Mutating a nanobody against a molybdenum cofactor synthesis domain protein

The target is a molybdenum cofactor synthesis domain protein from Methanotrichaceae.

Target sequence: MIIDVVVVSTSRFRRFGAAAEPKGAEDLSGRAILDRLEAAGRSFTYRLIPDGAEEVRRAILESEADVVVLCGGTGLAPGDMTIEGAEPLFDKTIPGFGEIFRQRSQEEVGTRAILTRAAAGVVGGVPVFCLPGSPSAASLGIDLILAEVDHILHHISE

Starting nanobody, numbered sequentially along the chain: QVQLQESGGGLVQAGSSLRLACAATGSISSIYSVGWYRQAPGKQRGMVAIIFSGGSTNYADSVKGRFTISRDNAKNTVYLQMNSLKPEDTATYYCHAYPSRGRRRRGGGGVYWGQGTQVTVSS

A model of the two together, with the target as the first chain:
Amino acid sequence: MIIDVVVVSTSRFRRFGAAAEPKGAEDLSGRAILDRLEAAGRSFTYRLIPDGAEEVRRAILESEADVVVLCGGTGLAPGDMTIEGAEPLFDKTIPGFGEIFRQRSQEEVGTRAILTRAAAGVVGGVPVFCLPGSPSAASLGIDLILAEVDHILHHISE
Amino acid sequence: QVQLQESGGGLVQAGSSLRLACAATGSISSIYSVGWYRQAPGKQRGMVAIIFSGGSTNYADSVKGRFTISRDNAKNTVYLQMNSLKPEDTATYYCHAYPSRGRRRRGGGGVYWGQGTQVTVSS
């Protein structure tokens, strides 16, 4: 099983270009994700892309991985298009992911969790997760993913 | 293995039409989407048009209203009708297939690309 970690940040992309690792892009959130995947013994790939719904769709549909994790671009700004790019591709949604994410975020940020946009769904048999871009949100998101991904893959397969 | 073969490219004048075909062969049980991508020299490969298994479509803004993607399931072929061609449409056009992996526990995790067909639009 290979997990594709796709970090979405226009500002980092402009500064660092297409980076192959978090260190090359000063990506604390990507590092937090990869450190947890390494500790769990999971195989992964990493890449940095700019914001944009077409960029997100391309990243998902070109991925050869078994799981896609998108990190960043989930806010309310006009350029935040990660969820808007990903959700139209979902054959099935996983509404519980966002619900639990916000419940856990509430313990840290209180009612600001209203602003927390996290989503998950299935694209042609591949689970896809959209996480906020802060290191704390990325850490929470990957912990939830690691807890449930094997179970999710089992239910997707026949 | 799925194999994708593109055809229908060529050199045409601006304003002309071309129809690309992508024929799929091999062990195809289920496809989530088939699409066309293009790459001009020095640029990244970009999405042009996608048709999903349910029949819905998505187009890049630069081709909306000019290009139409369609599917013939009996021939396992996806077409791209390209009308009102412009010099900026000049590129290598690649067929792309995204398999449905729900029936494959280990389907290679991959996607499929054709070898590409050249479209050149002269002014």
């Amino acid at each position: 099983m290979i997990i594709d970690v796709v970090v979405v940040s226009t500002s980092r992309f402009r500064r660092f270009g297409a980076a192959a690792e978090p260190k090359g892009a000063e990506d604390l959130s990507g590092r937090a994700i990869l450190d947890r995947l390494e500790a769990a013994g999971r195989s992964f790939t990493y890449r940095l892309i700019p914001d944009g719904a077409e960029e997100v769709r391309r990243a998902i549909l070109e991925s050869e991985a078994d799981v896609v994790v998108l990190c960043g671009g989930t806010g309310l700004a006009p350029g935040d298009m990660t969820i808007e790019g990903a959700e139209p591709l979902f054959d099935k949604t996983i509404p519980g992911f966002g619900e639990i994410f916000r419940q856990r975020s509430q313990e840290e940020v209180g009612t600001r969790a209203i602003l927390t946009r996290a989503a998950a769904g299935v694209v042609g048999g591949v689970p896809v997760f959209c996480l906020p871009g802060s290191p704390s949100a990325a850490s929470l998101g990957i912990d939830l993913i690691l807890a449930e991904v094997d179970h999710i893959l089992h239910h997707i397969s026949e | 293995q799925v194999q994708l073969q593109e055809s229908g490219g060529g050199l045409v004048q601006a304003g002309s039409s071309l129809r690309l075909a992508c024929a799929a062969t091999g062990s195809i049980s289920s496809i989530y989407s088939v699409g066309w991508y293009r790459q001009a020299p020095g640029k990244q490969r970009g999405m042009v048009a996608i048709i999903f298994s349910g029949g819905s479509t998505n187009y890049a803004d630069s081709v909306k209203g000019r290009f139409t993607i369609s599917r013939d399931n009996a021939k396992n072929t996806v077409y791209l009708q390209m009308n009102s061609l412009k010099p900026e449409d000049t590129a290598t056009y690649y067929c792309h297939a995204y398999p449905s992996r729900g029936r494959r526990r280990r389907g290679g995790g991959g996607v499929y690309w054709g070898q590409g067909t050249q479209v050149t639009v002269s002014s």

No experimental data stand behind the structures and binding outcomes below; all are predictions.

1. In silico, F52L+N58L+Y98F should raise affinity for the target. In CDR2, L52 only grazes target L89, where F52 packed, but L58 packs against target P88, whereas N58 merely brushed R57. In CDR3, F98 gives up the tyrosine's hydrogen bond to the target V123 backbone and lies against L61, V123 and V126. Nonpolar side chains plausibly suit these hydrophobic patches, though no single mutation can take the credit. This variant becomes the incumbent, the best design so far.

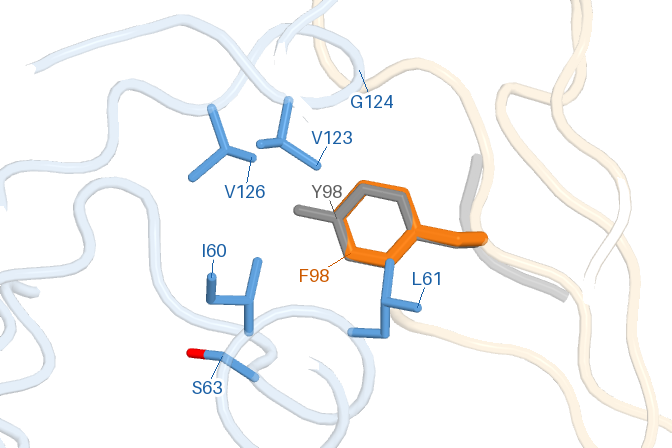
Y98F, with the old side chain in gray, the new one in orange, and target residues including L61, V123 and V126 in blue. Here and below, any dashes link polar atoms that lie close in one sampled model; the text counts only contacts that most of the models share.

2. The sequence containing R105Y is predicted to bind far more loosely than the incumbent. R105, in CDR3, has no lasting contact with the target, and the variant cannot be placed reliably, so contacts do not explain the loss. The arginine stays.

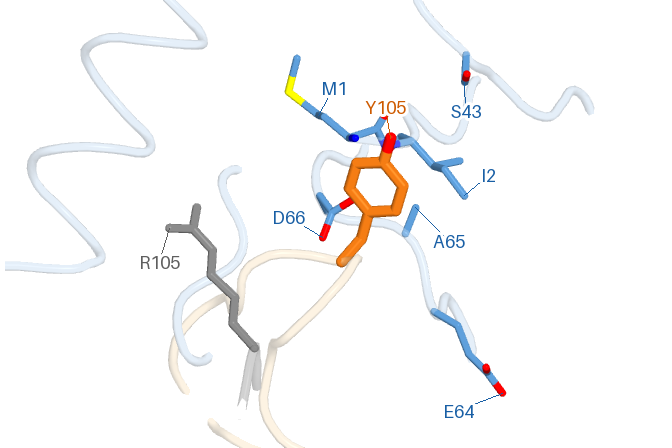
R105Y, overlaid on the earlier pose near target E64, A65 and D66.

3. With Y32D+R101K+R104K, the modelled association deteriorates sharply, and no dependable binding position emerges. In the incumbent, Y32 of CDR1 hydrogen-bonds to the target L89 backbone and packs against D91, V123 and G124. Aspartate would remove the ring and bring a negative charge near D91. Lysine may also fail to reproduce the hydrogen bonds from R101 to the target S63 and A65 backbones, while R104 has no stable contact to lose. The effects cannot be separated, and all are discarded.

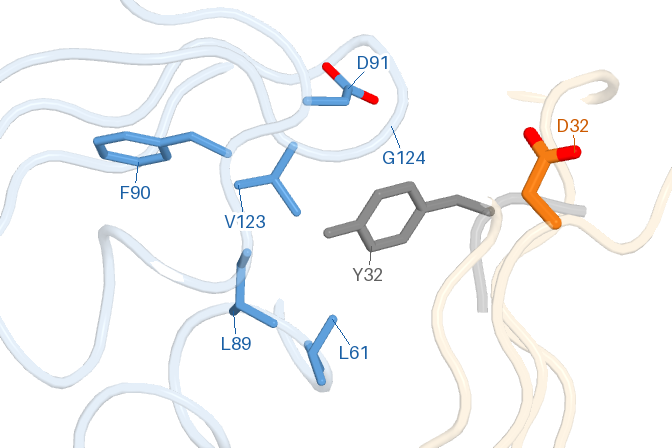
Y32D, superposed on the earlier pose beside target L89, D91, V123 and G124.

4. If Y32W+S100T+G102T is applied, predicted binding falls steeply and the docking becomes uncertain. Tryptophan is aromatic but bulkier than Y32, and lacks its hydroxyl. S100 and G102 only skim target G124 and S157, respectively, and branched threonines might constrain CDR3. Any of these mutations could be responsible, and none is kept.

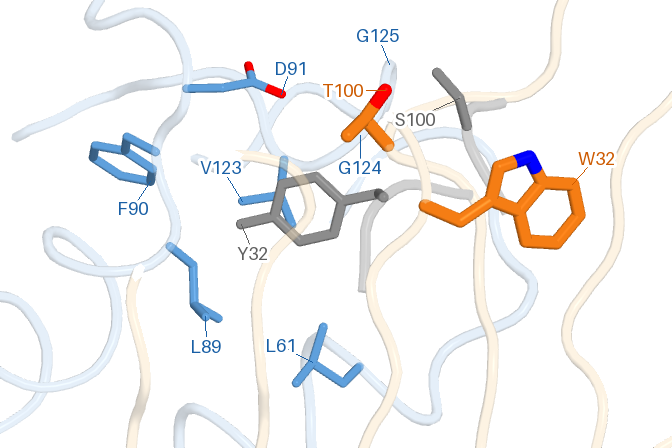
Y32W and S100T, set on the earlier pose with target L89, D91, V123 and G124.

5. When I50R is introduced, the complex is predicted to be much weaker, with no well-defined arrangement. I50, in CDR2, packs against target L61. A long, charged side chain is probably a poor partner for that leucine, so the incumbent stands.

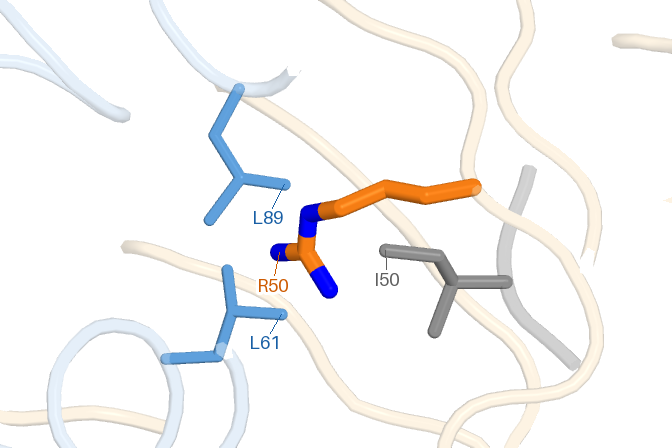
I50R with target L61 and L89.

6. In silico, L58W should leave affinity about the same. The larger ring extends this position's packing from target P88 to R57 and L89. Binder Y32, M47 and L52 also gain packing, while binder D61 loses a backbone hydrogen bond to target E54. More contact brings no clear advantage, and leucine remains.

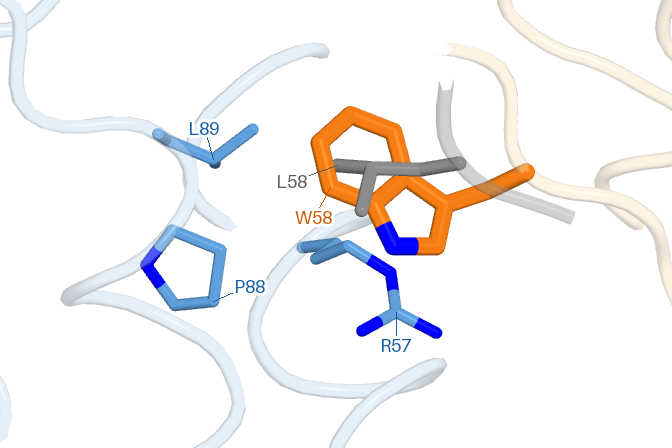
L58W beside target R57, P88 and L89.

7. The sequence containing S33F is expected to bind much more loosely, and its position on the target is unresolved. S33, in CDR1, lies just within reach of target L61. Phenylalanine might suit a leucine chemically, but there is probably too little room where binder I50, H96 and F98 already gather. Serine is retained.

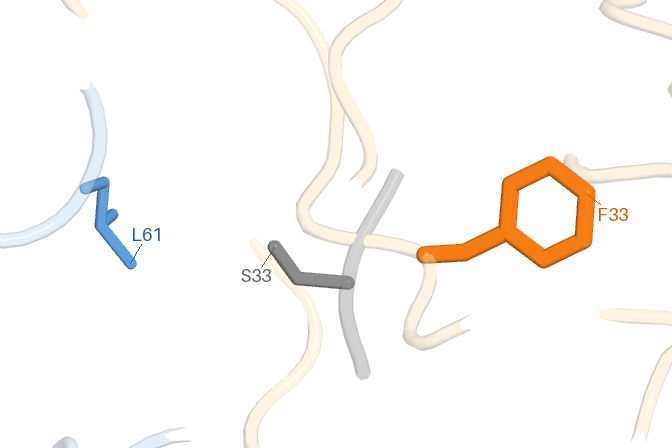
S33F next to target L61.

8. With L52F+L58M+R104Y, the computed association worsens greatly, leaving no trustworthy model of the complex. F52 restores the starting residue near target L89, M58 puts a more flexible chain by P88, and Y104 removes a CDR3 charge that has no persistent partner. The cause cannot be isolated, and the incumbent is unchanged.

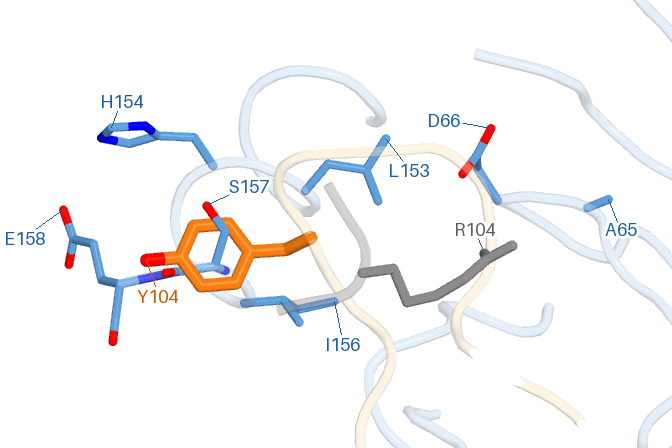
R104Y, placed on the earlier pose near target D66, S157 and E158.

9. If L58E is applied, binding is predicted to drop a long way, and the nanobody finds no convincing placement. Glutamate might seem a partner for nearby target R57, but it replaces the leucine that packs against P88. That proline ring probably favors a nonpolar neighbor, and L58 is kept.

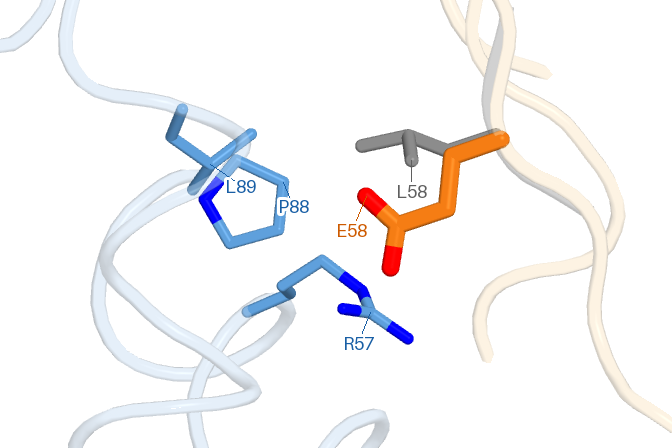
L58E, overlaid on the earlier pose with target R57, P88 and L89.

10. When G110N is introduced, the predicted complex is tighter. Glycine and asparagine alike make only glancing contact with target E64, although binder Y32 now packs against target L61. The local contacts do not explain the gain; replacing a flexible glycine may help settle CDR3. This variant becomes the incumbent.

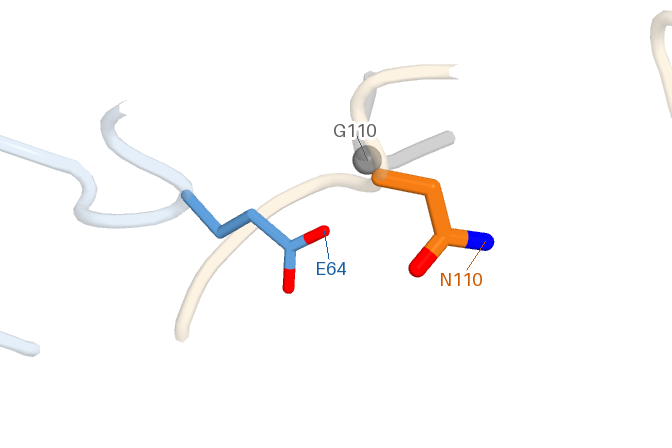
G110N near target E64.

11. In silico, V111A should lower affinity substantially. V111, in CDR3, packs against target E64 and bonds to it through its own backbone, whereas alanine holds no lasting contact. Backbone hydrogen bonds from binder G108 to target D66 and from G109 to E64 also vanish. The valine side chain appears to hold this stretch of the loop in place, and it stays.

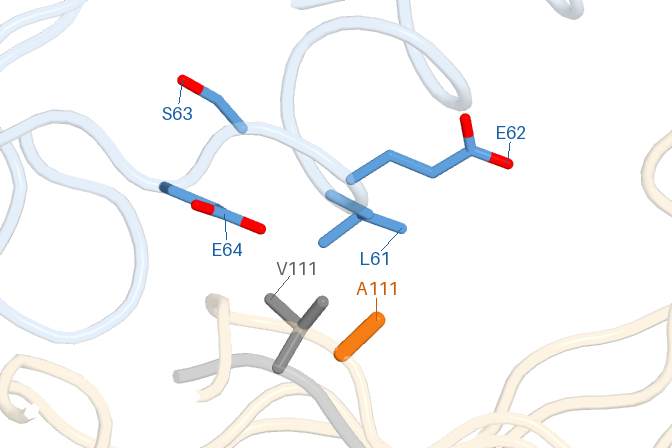
V111A alongside target E62, S63 and E64.

12. The sequence containing L58Y is predicted to bind more loosely. Tyrosine keeps the packing against target P88 and adds R57, while binder M47 gains contact with target E54. These additions do not account for the decline, and the variant is set aside.

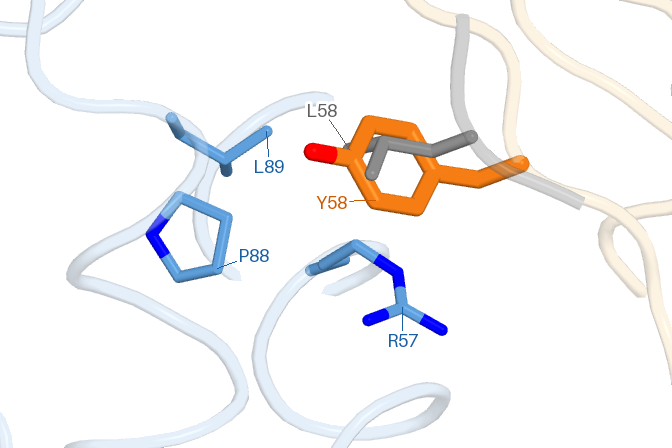
L58Y with target R57, P88 and L89.

13. With I50L+H96R+G108A, the modelled association deteriorates severely, and no reliable complex forms. Both I50 and H96 pack against target L61, and H96, in CDR3, also hydrogen-bonds to its backbone. A differently branched leucine or a longer, charged arginine could disturb that fit, while alanine might restrict the G108 backbone that bonds to target D66. The blame cannot be assigned, and none is carried forward.

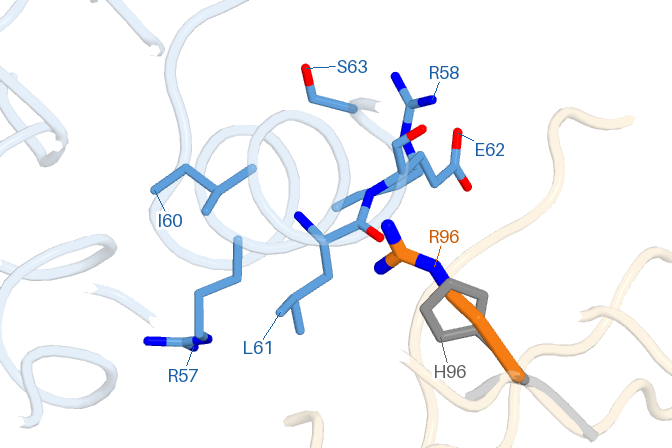
H96R, superposed on the earlier pose near target R58, L61 and E62.

14. If L58W is applied to the incumbent that now carries N110, predicted binding goes down. Tryptophan again reaches target R57, P88 and L89, and binder M47 picks up target E54. The contacts do not show why a previously neutral mutation now costs something, but in neither background does it beat leucine, which stays.

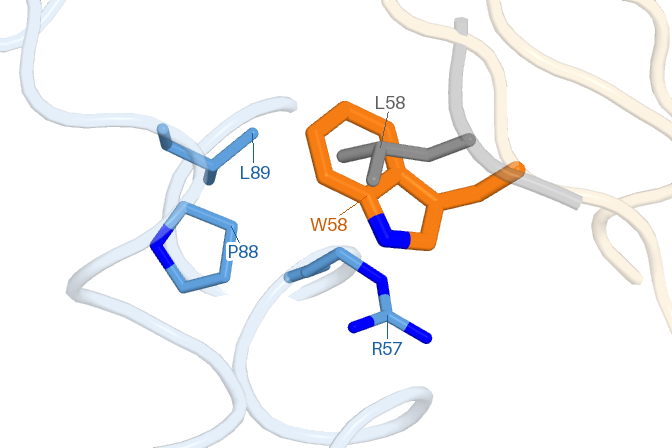
L58W in the N110 background, with target R57, P88 and L89.

15. When P99T is introduced, the complex is computed to be tighter. Like proline, threonine at this CDR3 position only grazes target G124, but its neighbors shift. Binder S100 now packs against G124, R101 trades a hydrogen bond to the target S63 backbone for one to the E64 backbone, and M47 meets target E54. Binder Y32 loses target L61, and G108 loses its bond to D66. Removing the proline's constraint may let the loop seat better. This variant becomes the incumbent.

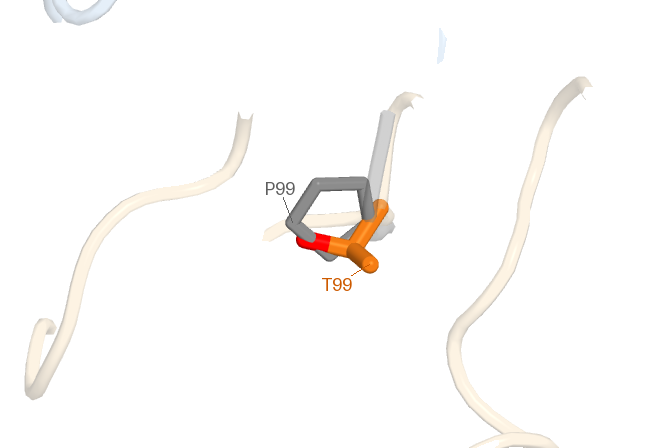
P99T, with no target residue close enough to be drawn.

16. In silico, V34M should make little difference to affinity. Neither side chain at this CDR1 position engages the target steadily, and binder F98 loses its packing against target V123 with no evident cost. Valine is retained.

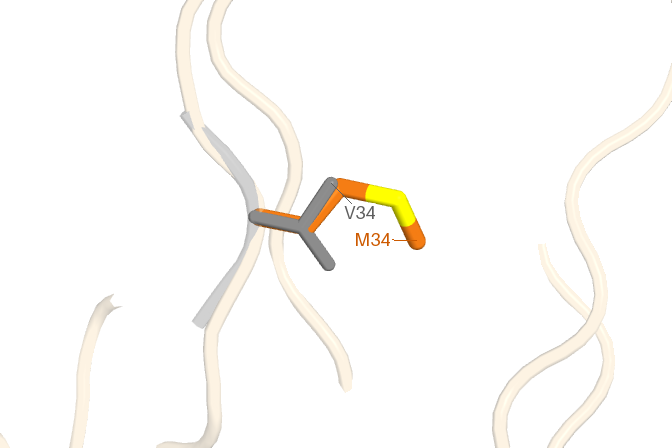
V34M, with no target residue within drawing range.

17. The sequence containing R101I+G109E+N110V is expected to bind far more loosely, and the model cannot place it with confidence. In the incumbent, R101 forms a salt bridge with target D66 and hydrogen-bonds to the E64 and A65 backbones, which an isoleucine side chain cannot do. E109 would put a negative charge near target E64, and V110 replaces a residue whose backbone bonds to that glutamate. Each is a plausible liability, none is tested alone, and all are dropped.

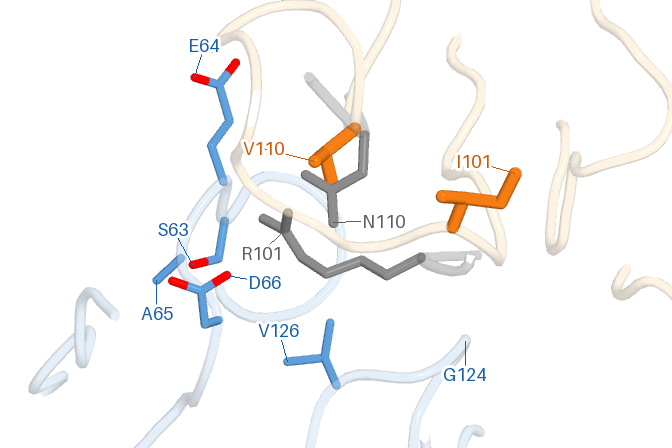
R101I and N110V near target E64, A65, D66 and V126.

The best design overall carries F52L+N58L+Y98F+P99T+G110N. It is predicted to bind far better than the starting nanobody, with moderate confidence in the modelled interface.

Final sequence: QVQLQESGGGLVQAGSSLRLACAATGSISSIYSVGWYRQAPGKQRGMVAIILSGGSTLYADSVKGRFTISRDNAKNTVYLQMNSLKPEDTATYYCHAFTSRGRRRRGGGNVYWGQGTQVTVSS

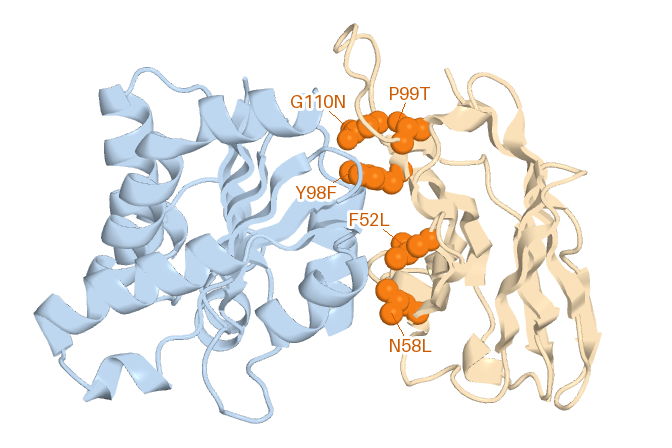
The final complex, with the target in pale blue, the binder in pale orange, and side chains that differ from the start as orange spheres.

The predictions favor a binder that covers the target's hydrophobic patches with closely fitting side chains. Target L61 is met by binder I50, F98 and H96, the last also bonding to its backbone. Binder Y32 and F98 cover target V123, with the tyrosine also bonding to the L89 backbone. Leucines at binder positions 52 and 58 meet target L89 and P88, and framework residues Y37, M47 and W113 rest against the helix carrying target E54, R58 and E62.

Along the target's acidic E64 to D66 loop, the favored design uses arginine at 101 for a salt bridge and hydrogen bonds, and valine at 111 for packing. Threonine at 99 and asparagine at 110 appear to help through the shape of CDR3.

The predictions argue against arginine at 50, glutamate at 58, a bulky ring at 33 and trimming V111 to alanine. Aromatic rings at 58 add contact without improving predicted binding. Variants that replace Y32, H96 or R101 all fare badly, though always alongside other mutations, and even R105, with no stable target contact, is better left as arginine than changed to tyrosine.